# Side-chain replacements in a minibinder against nitroreductase

The target was a nitroreductase, a flavin-dependent enzyme that reduces nitro compounds. Its site was a largely helical surface, with a nonpolar center and charged edges.

Target sequence: MDVYNAVASRRSVRAFTDRRVERSILLRVLTAASRAPSGGNLQPWHVYVLCGDRLSELKERIALRVASGDPGDALEVDAYPAKLESPYRERLADFGQRRYGALGINHDDQVARALVRTGNWECFGASTALFCYLDRDMPPPQWGDAGMYLQTVMLLLRSEGVDSCPQIAWAEYHRTVAQVISPPPQRILYCGMSIGYTDLASPHPKMPRAQLSETVTFLE

Starting binder, 68 residues: LPYLPFVLATFIRLRSHGQRPTYRRVGNNLIVYDSDGREAMVFSDDDTDPDELYERFMEMVEEWRRRR

Modelled complex:
Amino acid sequence: MDVYNAVASRRSVRAFTDRRVERSILLRVLTAASRAPSGGNLQPWHVYVLCGDRLSELKERIALRVASGDPGDALEVDAYPAKLESPYRERLADFGQRRYGALGINHDDQVARALVRTGNWECFGASTALFCYLDRDMPPPQWGDAGMYLQTVMLLLRSEGVDSCPQIAWAEYHRTVAQVISPPPQRILYCGMSIGYTDLASPHPKMPRAQLSETVTFLE
Amino acid sequence: LPYLPFVLATFIRLRSHGQRPTYRRVGNNLIVYDSDGREAMVFSDDDTDPDELYERFMEMVEEWRRRR
Repeated sequence: MDVYNAVASRRSVRAFTDRRVERSILLRVLTAASRAPSGGNLQPWHVYVLCGDRLSELKERIALRVASGDPGDALEVDAYPAKLESPYRERLADFGQRRYGALGINHDDQVARALVRTGNWECFGASTALFCYLDRDMPPPQWGDAGMYLQTVMLLLRSEGVDSCPQIAWAEYHRTVAQVISPPPQRILYCGMSIGYTDLASPHPKMPRAQLSETVTFLE
Repeated sequence: LPYLPFVLATFIRLRSHGQRPTYRRVGNNLIVYDSDGREAMVFSDDDTDPDELYERFMEMVEEWRRRR
């Protein structure tokens, strides 16, 4: 698969089959993704891959916290600005409208909307999850480096016929993730990623992109 | 809804055991069904005591452990 086809076909999949991803595929992808650039070649990403019983343990711990009425953990890093303004506010609203609309879920159906959100903790049915950490003292450029690594992984997965969904939402339960993974204490969770095969029986709405002129300016 | 966290947790637990739960509203009740169509949990709109809800949820969890 050429790079343009990988980019065009990569989307955040939120319904997976239970088909397992072979270890050899994950090894090829994660090895090749190490060619991602980083400032000073620091390679600041620390990746943990969970499947099988370790992933099941994580899901069970989350379920118990949810049942206790636990709102999750205080975020270690803000996911969004305190006030989300235009054009980002409208883009987020449009995203939600497309996602819930494709599922046939009304805006006033509080239970159905909440159940959609809990899909994050089930990895949307995927058999494999990846969790990316950084050392806490890494400044924004190294967080960008980790983002480039994860995008490289997602594109390489497409070349193997595998799909993914990056998930910042795991930060809401970062203590529970840490209980299962036991990362060194200086590391902070950046995000998770569900990895698997798309469930074609589920709807997968297409997300629009802004006009190029909204995000790119040529200066001569 | 005071019982919403328990609806969510019930779905997570049942799905983790390979179930495909559903739910329906029947009058003032929200009923969660397991894959066999059995009532896994029943919540009333009058159920506002979180301790009672938690106890009922833990009873369901223990019942599912016995089945496995």

The binder's first helix lay across two target patches, one formed by A63, V66 and A67, the other by V111, A114, L115 and T118. Each step altered the best design so far, called the incumbent. All structures and outcomes were computed, with effects judged from the predicted interface rather than measured.

## The first helix and its neighbors

Step 1 was L4W+A9F+R15Y+L30I. Binder L4 had touched target Q110, V111 and A114, and A9 target V66 and A67, while R15 paired with target E122 and L30 met target V111. The variant ranked far worse and could not be placed reliably. The bulky rings at positions 4 and 9 may have crowded the interface.

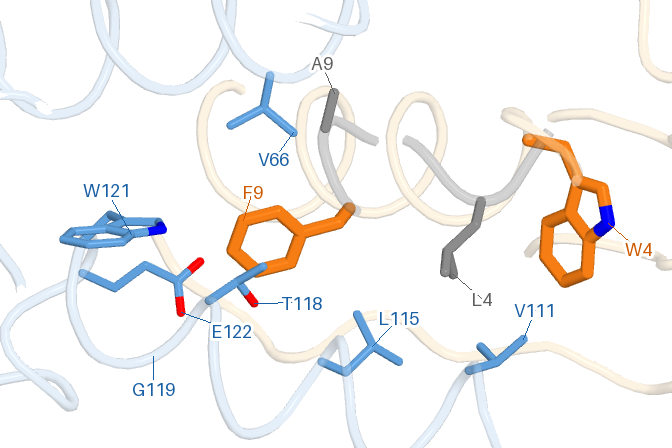
A9F and L4W are laid onto the earlier pose near target V66, V111 and L115, with old side chains gray, new ones orange and target residues blue. Dashes in these pictures mark polar contacts in a single prediction; the text goes by what most predictions agree on, which may be fewer bonds.

Step 2 introduced R13F+S16A+Y54F. Binder R13 had grazed target E60 and A63, S16 had lacked a stable partner, and Y54 had rested on target A67 and S68. Computed binding rose sharply, and this became the incumbent. F13 packed against target E60, and F54 kept the tyrosine's contacts. A16 settled against target S56 and K59, its backbone hydrogen-bonding to S56, while binder A9 and I12 gained contacts. The helix probably seated more closely, although no single replacement could be credited.

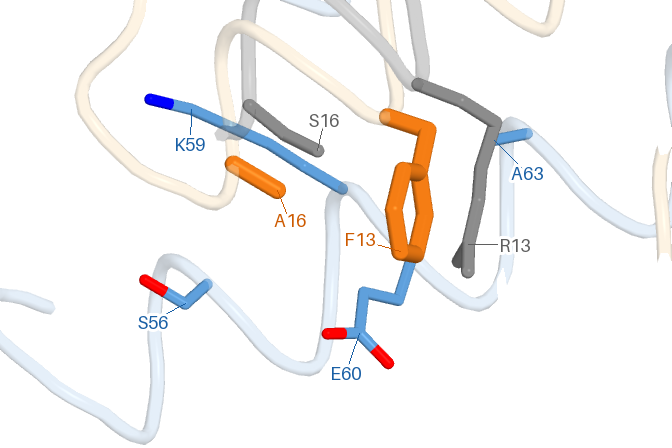
S16A and R13F are shown with target S56, K59, E60 and A63.

In step 3, P5F+F6V+A16Q changed that alanine, a proline that skimmed target V66, and a ring resting on target A67. Predicted binding was much weaker. F5 reached target A67, S68 and G69, but V6 hardly met A67, and Q16 lost the bond to target S56. Binder A9 and I12 gave up their recent gains, suggesting that the longer glutamine held the helix away.

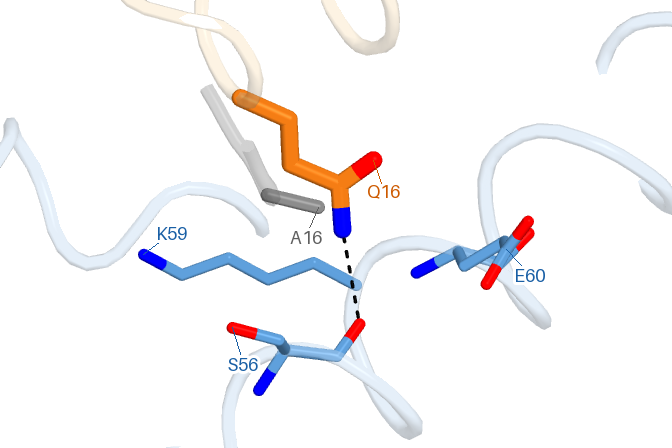
A16Q is shown with target S56, K59 and E60.

## The nonpolar center and its flanks

Step 4 combined L8I+F11H+R20F. Binder L8 had contacted target A114, L115 and T118, and F11 target L115. R20 had bonded to the backbone of target F16 and paired with target D199. The design ranked worse. I8 traded target L115 for V66, H11 hydrogen-bonded to target E122, and F20 lay against target D18. The new bond apparently did not offset the altered packing and lost arginine interactions.

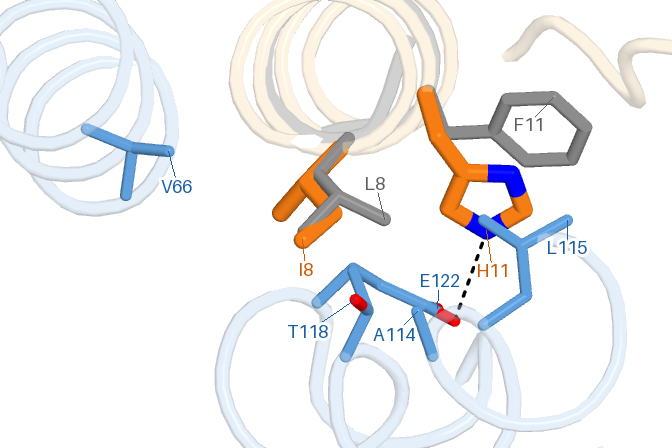
L8I and F11H appear beside target V66, A114, L115, T118 and E122.

Step 5 made L8K+L30I+F57R+R65V. Besides the central leucine, it replaced binder L30 on target V111, F57 on target A67, and R65, which formed a salt bridge with target E60. Computed binding fell steeply, and no dependable pose emerged. Burying charge at positions 8 and 57 was a plausible cause.

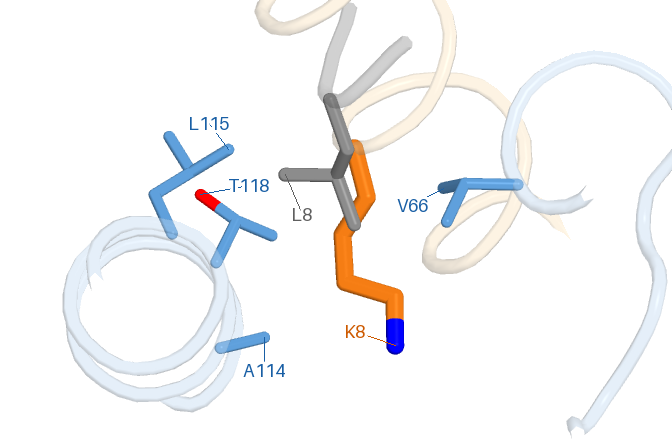
L8K is drawn with target V66, A114, L115 and T118.

Step 6, L8A+A9G+A16V, altered the same leucine, the alanine on target A63, V66 and A67, and the alanine on target S56 and K59. It was predicted to bind far worse. A8 and G9 made only glancing contact, and V16 lost the bond to target S56. The smaller residues probably left the center underfilled, and glycine may also have loosened the helix.

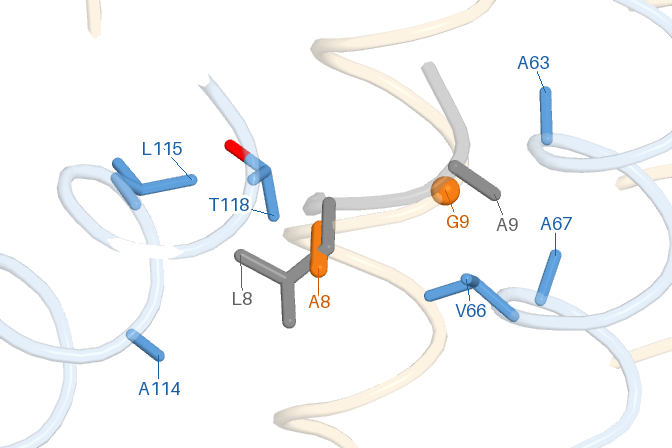
L8A and A9G are shown with target A63, V66, A67, L115 and T118.

Step 7 applied A9K+F11K+H17Y+R65L. Binder A9 and F11 had occupied the two nonpolar patches, while H17 and R65 had made polar contacts with target E60. The variant ranked far worse, and its placement was uncertain. Lysines likely suited those patches poorly, and the glutamate may have lost its partners.

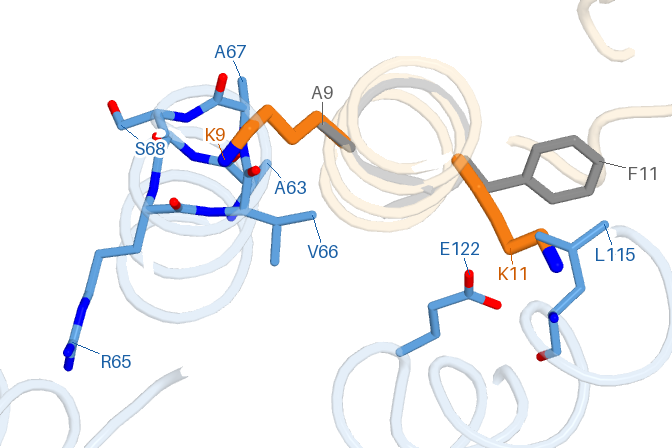
A9K and F11K are laid onto the earlier pose near target A63, V66, A67 and L115.

In step 8, F13M+R25L+F57R replaced the rings on target E60 and A67 and an arginine paired with target D109. Predicted binding weakened greatly. The binder shifted, with neither M13 nor L25 holding a stable contact, although R57 reached target A67 and S68. As in step 5, a charge at position 57 may have been unfavorable beside the target's alanine.

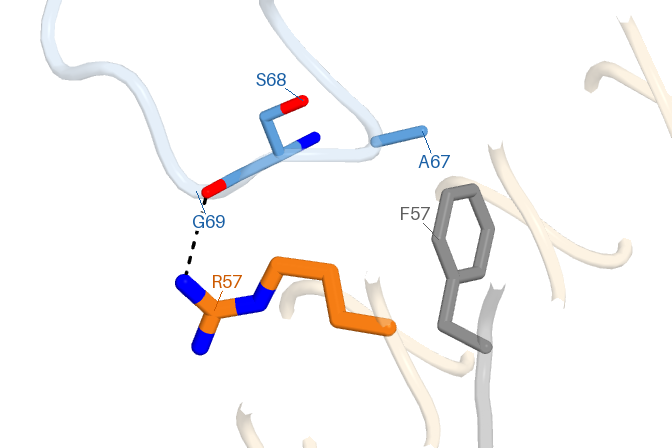
F57R appears with target A67, S68 and G69, the old binder laid onto the new pose.

Step 9 was L8F+A9E+H17V+L30F. Binder L8 and A9 had filled the center, H17 had bonded to target E60, and L30 had touched target V111. The set was predicted to impair binding severely and gave no trustworthy pose. A ring at position 8 or a carboxylate at position 9 plausibly fitted the tight center badly.

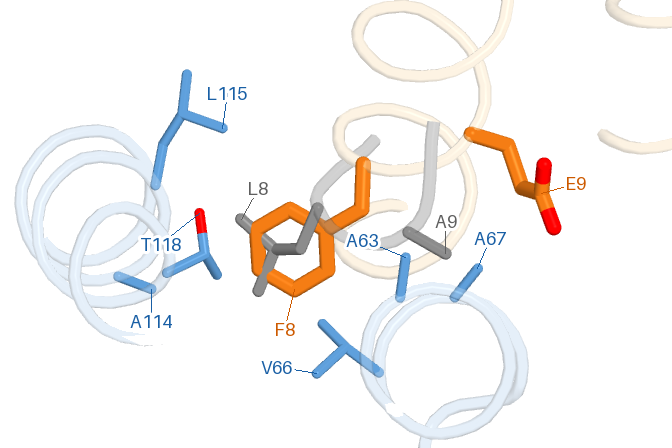
L8F and A9E are drawn with target A63, V66, A67, A114 and L115.

## The surface around target E122

Step 10 made the single replacement R15F, at an arginine that formed a salt bridge with target E122. The design ranked better and became the incumbent. F15 packed against target E122 and G125. Binder R20 left target D199, touching target T17 and bonding to the backbone of G125. Aromatic packing, together with this rearrangement, seemed to outweigh the lost ion pairs, which often contribute little when exposed to water.

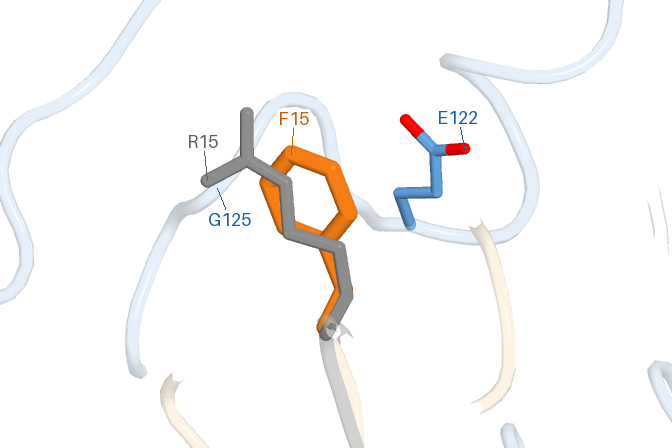
R15F is shown with target E122 and G125.

Step 11 introduced A9M+I12K+F13V+Y23W. Binder I12 had spanned target K59, I62, A63, T118 and E122. A9 had sat on the target's V66 patch, F13 on target E60, and Y23 on target V111 and L115. Computed binding dropped sharply, leaving no reliable pose. Buried charge at position 12 and added bulk at position 9 were likely contributors.

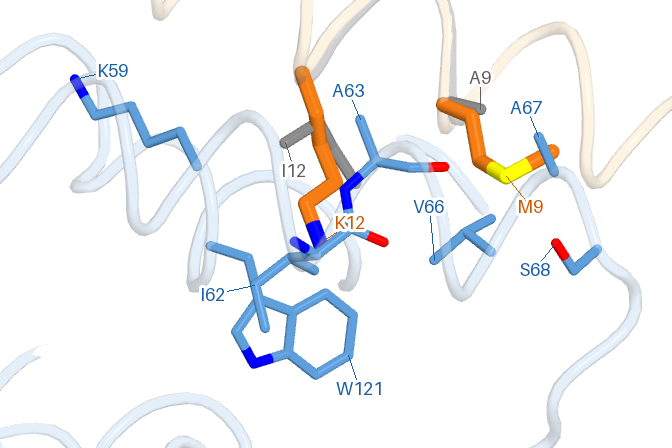
I12K and A9M are laid onto the earlier pose near target K59, I62, A63 and V66.

In step 12, I12L+F15H+Y23M changed the same isoleucine and tyrosine, plus the ring on target E122 and G125. Predicted binding was weaker. L12 gained target V66 and W121 but lost K59, H15 bonded to target E122 but left G125, and M23 kept the tyrosine's partners. The contacts did not clearly explain the decline, though a histidine bond to E122 had again accompanied a lower rank.

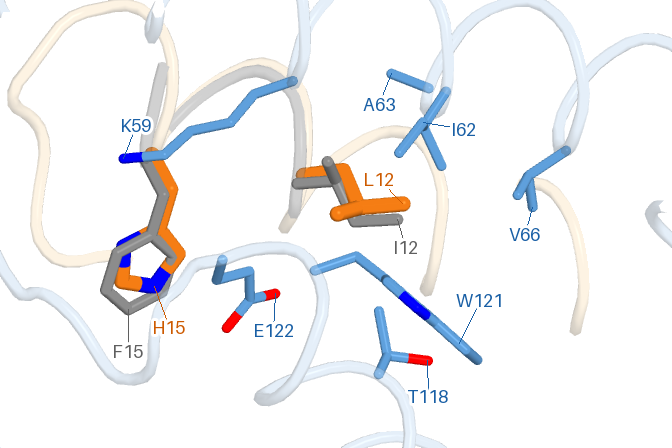
I12L and F15H appear beside target K59, I62, V66, W121 and E122.

## The rim of the interface

Step 13 combined L4V+R20Q+F57D. Binder L4 had covered target Q110, V111 and A114, R20 had bonded to the target backbone at F16, T17 and G125, and F57 had met target A67. The variant ranked far worse. All three new residues merely brushed the target, and binder I12 lost target I62 and T118. The shorter side chains probably lacked the necessary reach.

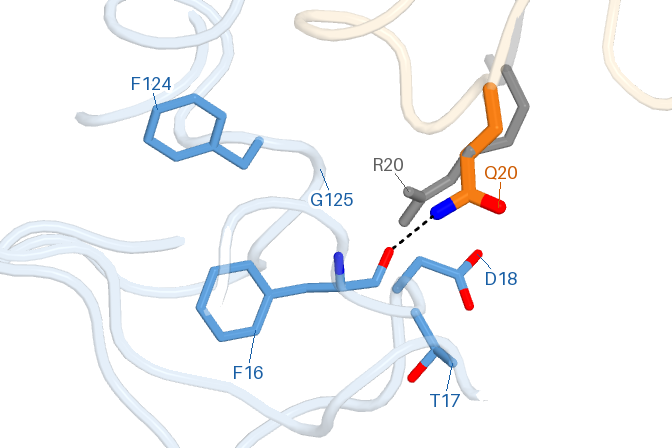
R20Q is drawn with target F16, T17, D18, F124 and G125.

Step 14 applied P5R+R25Y+S44N+D46S. Binder P5 had skimmed target V66, and the others had no stable contact in this incumbent. The set was predicted to improve binding and was carried forward. R5 lay against target V66 and G69 and hydrogen-bonded to the backbone of A67. Y25 grazed target D109 and V111, while N44 and S46 remained unengaged. Elsewhere, binder L1 bonded to target Q110, and A16 and H17 packed against target E60. The contacts pointed to R5, but its effect was not isolated.

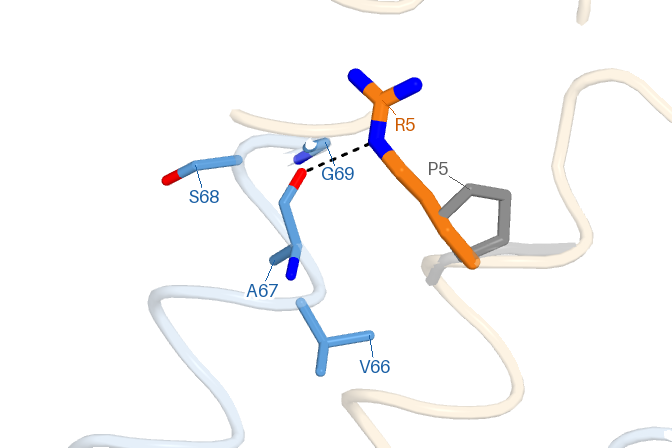
P5R is shown with target V66, A67, S68 and G69.

Step 15 made L8V+F13M+A16R+R65N. Binder L8 had rested on the target's L115 patch, A16 on target S56, K59 and E60, and both F13 and R65 had engaged target E60. The variant was predicted to bind far worse, and its pose was unresolved. Arginine was probably too large for position 16, and valine may have underfilled position 8.

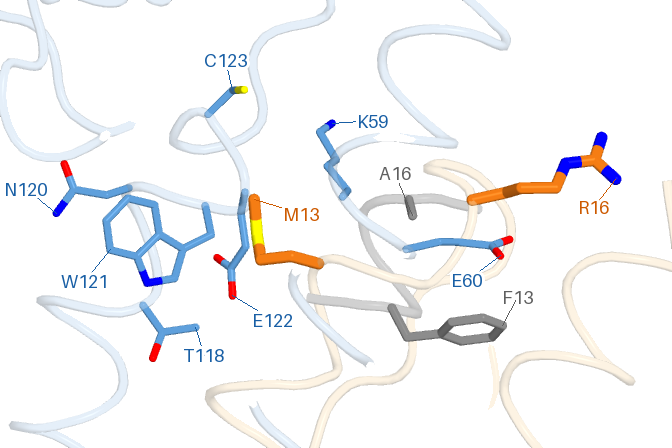
A16R and F13M are laid onto the earlier pose near target K59, E60, W121 and E122.

## The interface as a whole

The best design came from step 14 and ranked far better than the start, with a confidently predicted interface. It carried P5R+R13F+R15F+S16A+R25Y+S44N+D46S+Y54F.

Final sequence: LPYLRFVLATFIFLFAHGQRPTYRYVGNNLIVYDSDGREAMVFNDSDTDPDELFERFMEMVEEWRRRR

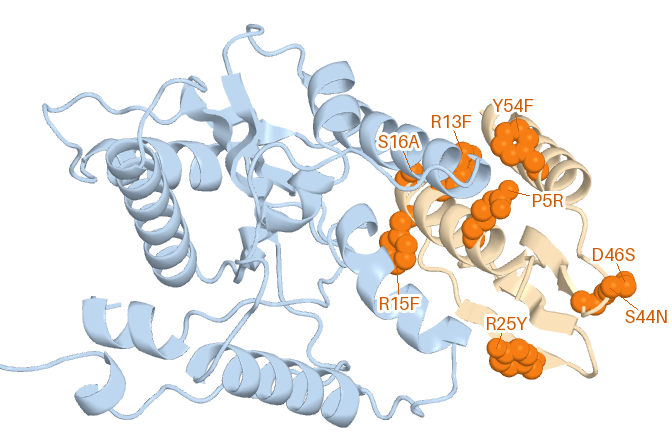
The final complex shows the target in pale blue and the binder in pale orange, with side chains that differ from the start as orange spheres.

The predictions favored a closely seated, largely nonpolar binder helix: aliphatic L4, L8 and I12, small alanines at positions 9 and 16, and phenylalanines at 6, 11, 13 and 15. Binder Y23, L30, F54 and F57 flanked it with further packing. Polar contacts fitted at the rim, where binder R5 and R20 reached the target backbone, and H17 and R65 engaged target E60.

The predictions disfavored variants with charge at binder positions 8, 9, 11, 12 or 57, larger residues at 9 or 16, or smaller ones at 4 or 8. Only R15F was tested alone, so the other preferences remained inferences from grouped replacements.